Designing a minibinder for a three-helix bundle dimerization domain

A histidine sits just past a short loop in the target, a three-helix bundle dimerization domain-containing protein from Mycobacteriales. Its ring can both pack against neighbors and form hydrogen bonds. Beyond it run a hydrophobic stretch of helix and a cluster of charges.

Target sequence: MDAPRTAFAVDELDAISRTLTARFPDIDPGEVRRVVDDTYRHIAAGARISAHLIPLTLHRAREVLAGSTAAR

Starting binder, 73 residues: SEIARIVAAKLQKMDEKIVEVAERNPEVKEKKDEVYSILEEVSSKNISPEEEEIKSEELKKAFQELMKLLAQN

In silico complex, binder last:
């Protein structure tokens, strides 16, 4: 994990990143991780309920990565 | 809301199954996207208590429909 704000979610974000790396083998694992971290930070800035952040991040990051492989 | 917390936990637990079915069933895909959209609204800093109650009920209904669709696949 890169940022201090994600320190408490380290295990969960790592699990998301591994899951999505396996799902999108054509995308560099570093790019997958960056998308996951960016998505989490974006959602966390707008949310008041932290318990929802993991499923929301997983869903949104998956959509972002799927859009990347669909060539826009 | 307690409904949103329960739904969020179940979505996380069932993620692989939901995604697998959604990849081959557009109706499941559409309902999955609907459920997550409502969950994001309920989680927002901008939601009023009145809107949260309304959206939590919508979330419950959408999630129940998703579970029904999954049971059929």
């Amino acid at each position: 994990m890169d940022a201090p704000r994600t320190a408490f979610a380290v295990d969960e974000l790592d699990a998301i990143s591994r899951t999505l790396t396996a799902r999108f083998p054509d995308i560099d694992p570093g790019e997958v991780r960056r998308v996951v971290d960016d998505t989490y930070r974006h959602i966390a800035a707008g949310a008041r309920i932290s318990a929802h952040l993991i499923p929301l991040t997983l869903h949104r990051a998956r959509e972002v990565l799927a859009g990347s492989t669909a060539a826009r | 809301s307690e409904i949103a917390r329960i739904v969020a936990a179940k979505l996380q637990k069932m993620d692989e199954k939901i995604v697998e079915v959604a990849e081959r069933n557009p109706e499941v895909k559409e309902k999955k996207d609907e459920v997550y959209s409502i969950l994001e609204e309920v989680s927002s800093k901008n939601i009023s208590p009145e809107e949260e109650e309304i959206k939590s009920e919508e979330l419950k209904k959408a999630f129940q429909e998703l579970m029904k669709l999954l049971a059929q696949n």

The histidine is target H52, initially touched by binder A8, L39 and S43. All structures and outcomes here are computed, and none has been confirmed by experiment. Each trial alters the working design, meaning the best binder so far, and its replacements carry forward only if they improve on it.

Trial 1. Where does the A8F variant land relative to the working design? Prediction: Far below it. Binder A8, in helix 1, rests against target H52. With phenylalanine there, the complex cannot be modelled reliably, so there are no new contacts to read. The space probably fits a methyl group but not a ring.

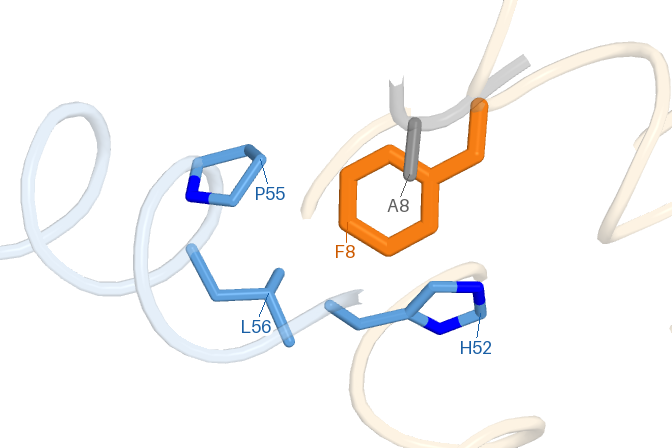
A8F beside target H52, P55 and L56, with the old side chain gray, the new one orange and target residues blue. Here and below, any dashes link polar atoms that lie close in one sampled model; the text goes by what most predictions agree on, which may be fewer bonds.

Trial 2. Does D33R+S43T bring about stronger binding? Prediction: Yes, stronger binding results, and both replacements join the working design. In binder helix 2, R33 turns a like-charge encounter with target E63 into a salt bridge. T43 keeps serine's hydrogen bonds to target H52 and the R48 backbone, while its packing shifts from H52 to target A47 and L56. Binder V42 gains a backbone hydrogen bond to target R48. Either replacement could account for the gain.

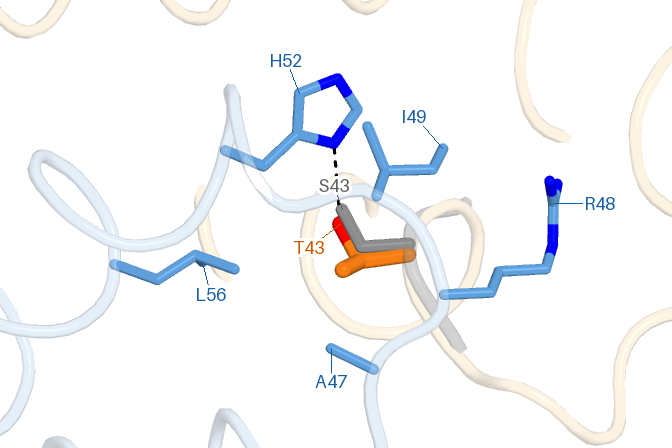
S43T among target A47, R48, H52 and L56.

Trial 3. How would K45W+E52W change the interaction with the target? Prediction: It would weaken it. In the binder loop, W45 still lies along target G46, A47 and R48, but trades a hydrogen bond to the backbone of target A45 for one to A47. In helix 3, W52 forfeits glutamate's salt bridge with target R48, and binder V42 loses its bond to that arginine too. These polar losses may be the cause, though the replacements are not tested separately.

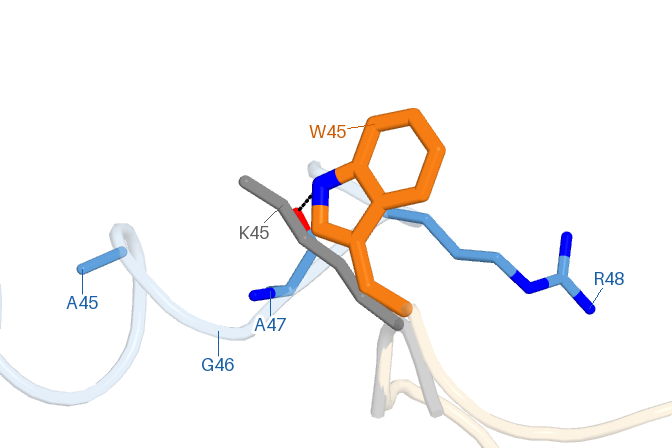
K45W along target A45, G46, A47 and R48.

Trial 4. Is it true, as a colleague thinks, that the D15S variant binds more poorly? Prediction: No, binding is comparable, and D15 stays. This helix 1 aspartate touches target L58 and forms a salt bridge with target R62. Serine offers R62 only a hydrogen bond, but binder E16 gains salt bridges to target R23 and R62, which may compensate.

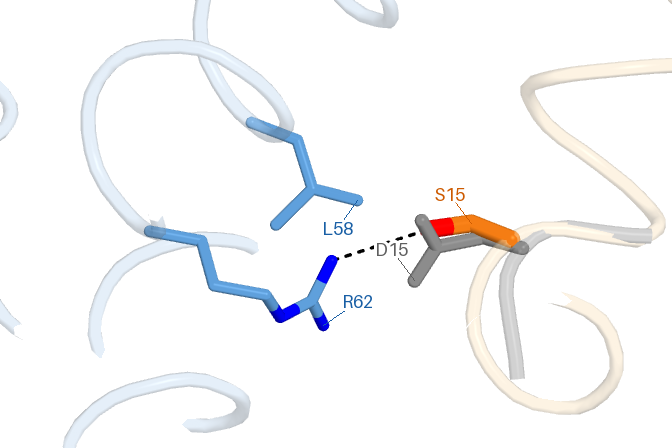
D15S near target L58 and R62.

Trial 5. Is binding lost with E40Y? Prediction: No, it is preserved, though without a gain to carry forward. Tyrosine in helix 2 gives up the salt bridge to target R60, keeps contact with target L56 and reaches target I43. Added hydrophobic contact seems to offset the lost charge pair.

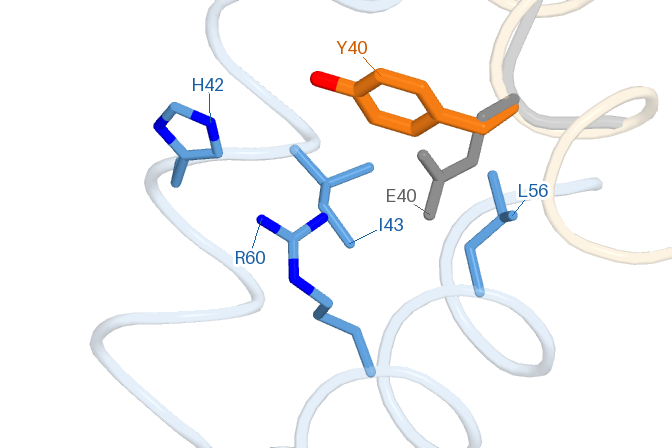
E40Y near target I43, L56 and R60.

Trial 6. What does T43A do to binding? Prediction: It impairs it. Alanine keeps the backbone bond to target R48 and touches target H52, but cannot hydrogen-bond to the ring and no longer reaches target A47 or L56. Binder S44 also loses its bond to R48. A new contact between binder A4 and the histidine is apparently too little compensation.

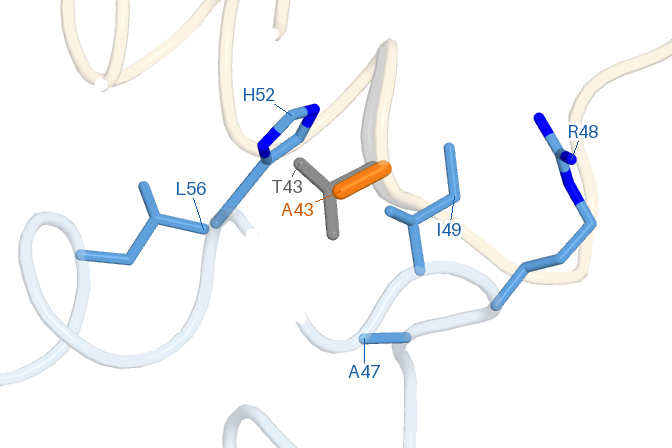
T43A among target A47, R48, H52 and L56.

Trial 7. Where does Q12D+E40F land relative to the working design? Prediction: Below it. Binder Q12, in helix 1, lies against target I54 and P55, which the shorter, charged aspartate only grazes. F40 exchanges the target R60 salt bridge for contact with target I43, as tyrosine did harmlessly. Suspicion therefore falls on Q12D, although it is not isolated.

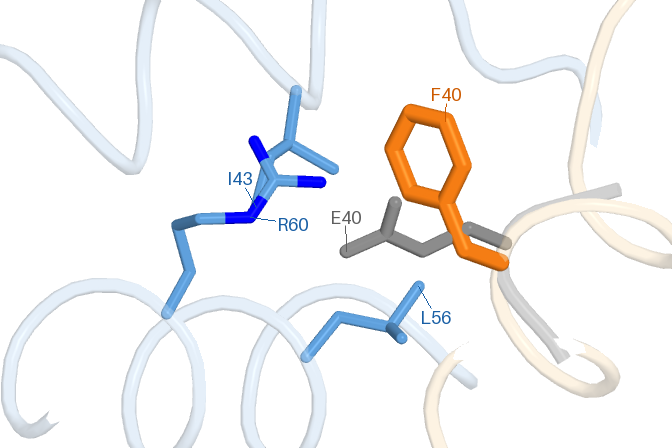
E40F near target I43, L56 and R60.

Trial 8. Does T43V bring about stronger binding? Prediction: No, binding weakens. Valine has nearly threonine's shape, with a methyl in place of the hydroxyl. It touches target H52 but loses the hydrogen bond, along with the packing against target A47 and L56. Binder S44 again releases target R48, while binder R5 settles against the histidine. Together with alanine, this suggests that the hydroxyl matters.

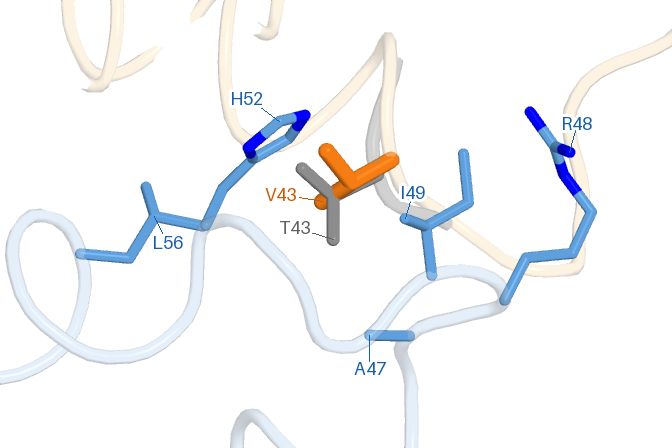
T43V among target A47, R48, H52 and L56.

Trial 9. How would D15W change the interaction? Prediction: It likely would not change its strength, so D15 remains. Tryptophan spreads across target T19, L20, R23, L58 and R62 but sacrifices aspartate's salt bridge. Binder E23 and K32 gain bridges to target R62 and E63, respectively. As with serine, neighboring charges seem to adjust, and the broader contact brings no clear benefit.

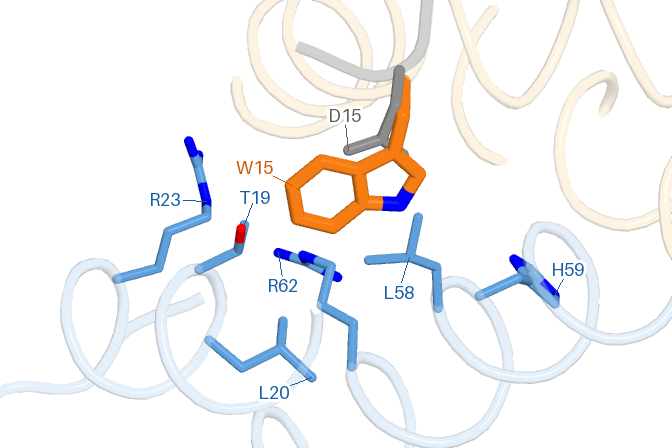
D15W beside target T19, L20, R23, L58 and R62.

Trial 10. Is a colleague correct to expect poorer binding from R5D? Prediction: No, the variant binds more strongly and becomes the working design. Arginine, early in helix 1, only brushes target H52, whereas aspartate hydrogen-bonds to it. A short carboxylate appears well placed to accept a bond from the ring.

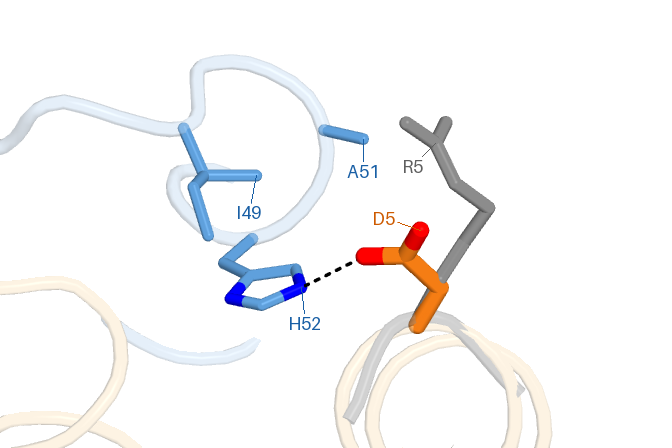
R5D near target I49, A51 and H52.

Trial 11. Is binding lost with V42Y? Prediction: No, it improves, and Y42 is kept. Valine, in helix 2, contributes only a backbone hydrogen bond to target R48. Tyrosine retains this and lays its side chain against target I49 and H52, plausibly covering surface that valine cannot reach.

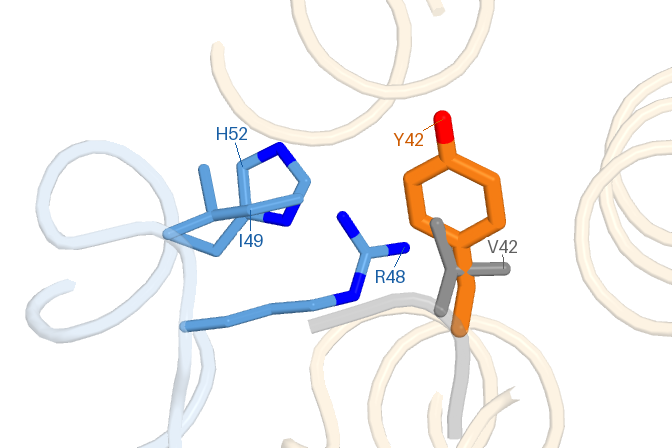
V42Y beside target R48, I49 and H52.

Trial 12. What does D5E+E52D do to binding? Prediction: It impairs it severely. Both replacements preserve charge, and binder D52 keeps the salt bridge to target R48. The longer E5, however, loses the hydrogen bond to target H52. Side-chain length at binder position 5 is the likelier culprit, but the pair is not separated, and the contacts do not fully explain so large a drop.

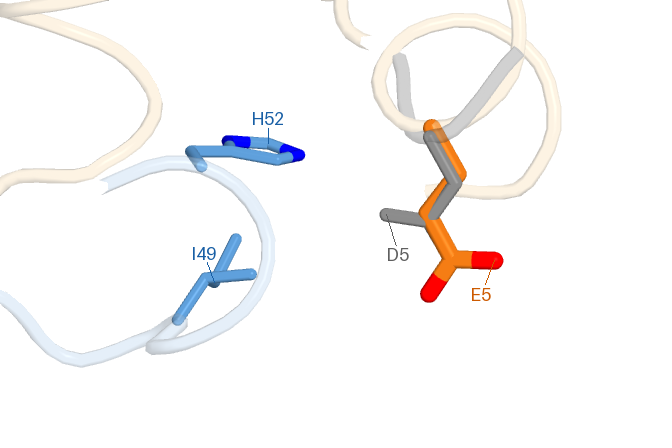
D5E near target I49 and H52.

Trial 13. Where does Y36F land relative to the working design? Prediction: On par, so Y36 stays. From the middle of helix 2, either ring rests against target P55 and H59. The tyrosine hydroxyl appears dispensable.

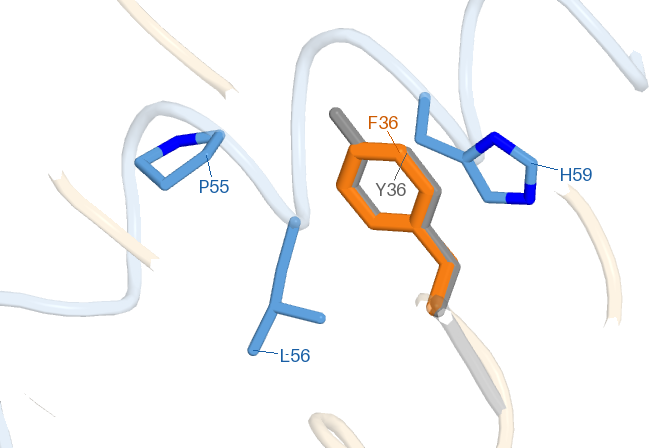
Y36F beside target P55, L56 and H59.

Trial 14. Does E2R bring about stronger binding? Prediction: Yes, and R2 enters the working design. Glutamate near the binder's N-terminus has no consistent target contact, while arginine reaches target I49. That packing may help, but R2 also approaches the positive target R48, and binder E23 loses its salt bridge to target R23. The contacts explain the gain only partly.

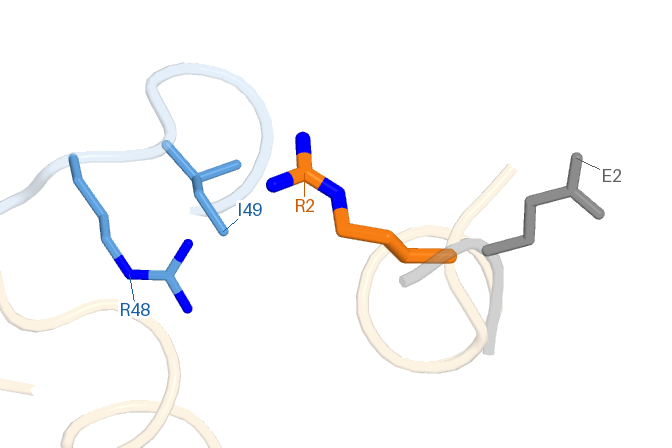
E2R near target R48 and I49.

Trial 15. How would T43W change the interaction? Prediction: It would weaken it greatly. Tryptophan keeps the backbone bond to target R48 and touches target H52 and L56, but loses the H52 hydrogen bond and the target A47 contact. Binder R2 also leaves target I49, and binder Y36 leaves target P55, suggesting that the bulky ring disturbs the wider fit.

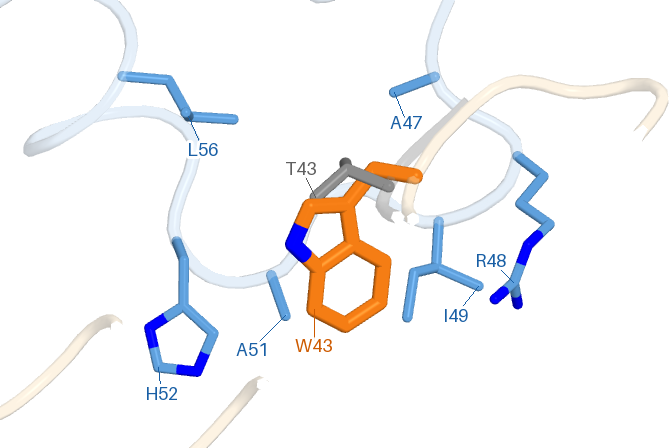
T43W among target A47, R48, I49, H52 and L56.

Trial 16. Is it true, as a colleague suspects, that the Y36K variant binds more poorly? Prediction: Yes, far more poorly. The ring that covers target P55 and H59 is gone, and no dependable bound arrangement emerges. Since phenylalanine is tolerated, this patch probably needs a broad nonpolar face that flexible, charged lysine cannot supply.

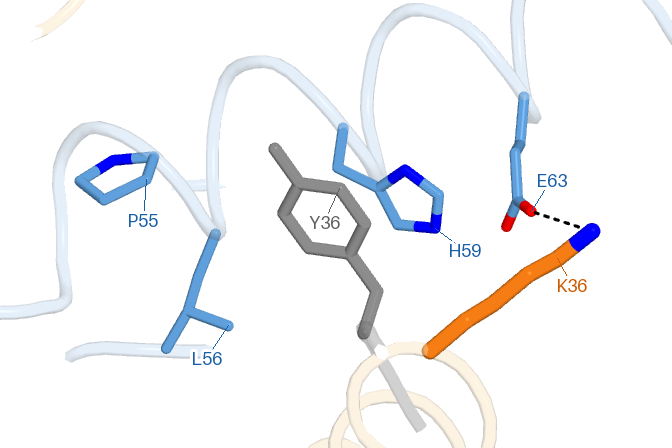
Y36K near target P55, L56, H59 and E63.

Trial 17. Is binding lost with L39A? Prediction: Yes, binding declines. Leucine in helix 2 spans target H52 and L56, while alanine reaches only H52. Binder D5 loses its hydrogen bond to that histidine, and binder R2 leaves target I49. New contacts, including binder A8 with target A51 and binder Y36 with target L56, suggest a shifted fit that fails to replace the leucine.

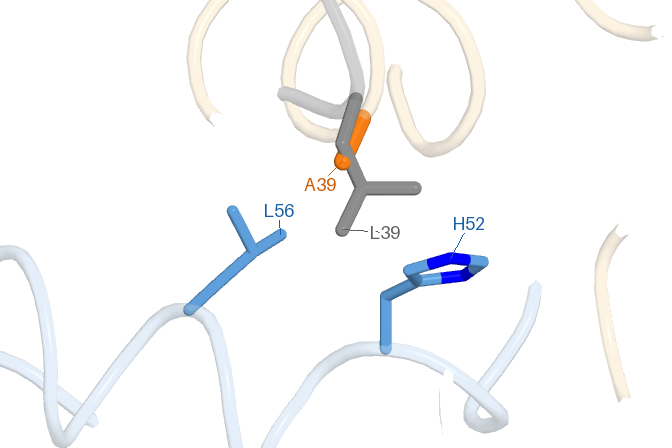
L39A beside target H52 and L56.

The best design overall carries E2R+R5D+D33R+V42Y+S43T. It is predicted to bind far better than the starting binder, with a confidently modelled interface.

Final sequence: SRIADIVAAKLQKMDEKIVEVAERNPEVKEKKREVYSILEEYTSKNISPEEEEIKSEELKKAFQELMKLLAQN

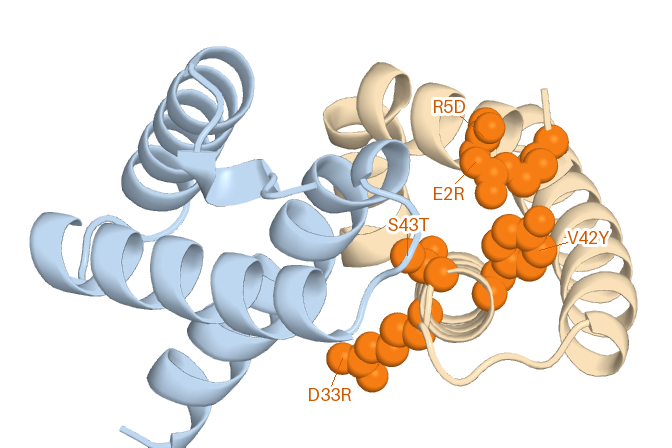
The final complex, with the target pale blue, the binder pale orange and side chains that differ from the start as orange spheres.

The predictions favor a binder that surrounds target H52 with closely sized side chains: a short hydrogen-bond acceptor at D5, a small residue at A8, a substantial aliphatic group at L39, an aromatic ring at Y42 and a compact hydroxyl-bearing residue at T43. They also favor an aromatic residue at binder position 36 against target P55 and H59, and arginine at position 2 beside target I49. Binder Q12 against target I54 and P55, binder R33 opposite target E63, and binder K45 along the target loop look useful, though that evidence comes from paired replacements.

Binder positions 15 and 40 tolerate trading a salt bridge for other contacts, with no predicted gain. The changes to avoid, on these predictions, are bulk at 8 or 43, loss of the hydroxyl at 43, lysine at 36, truncation at 39 and probably a longer acid at 5.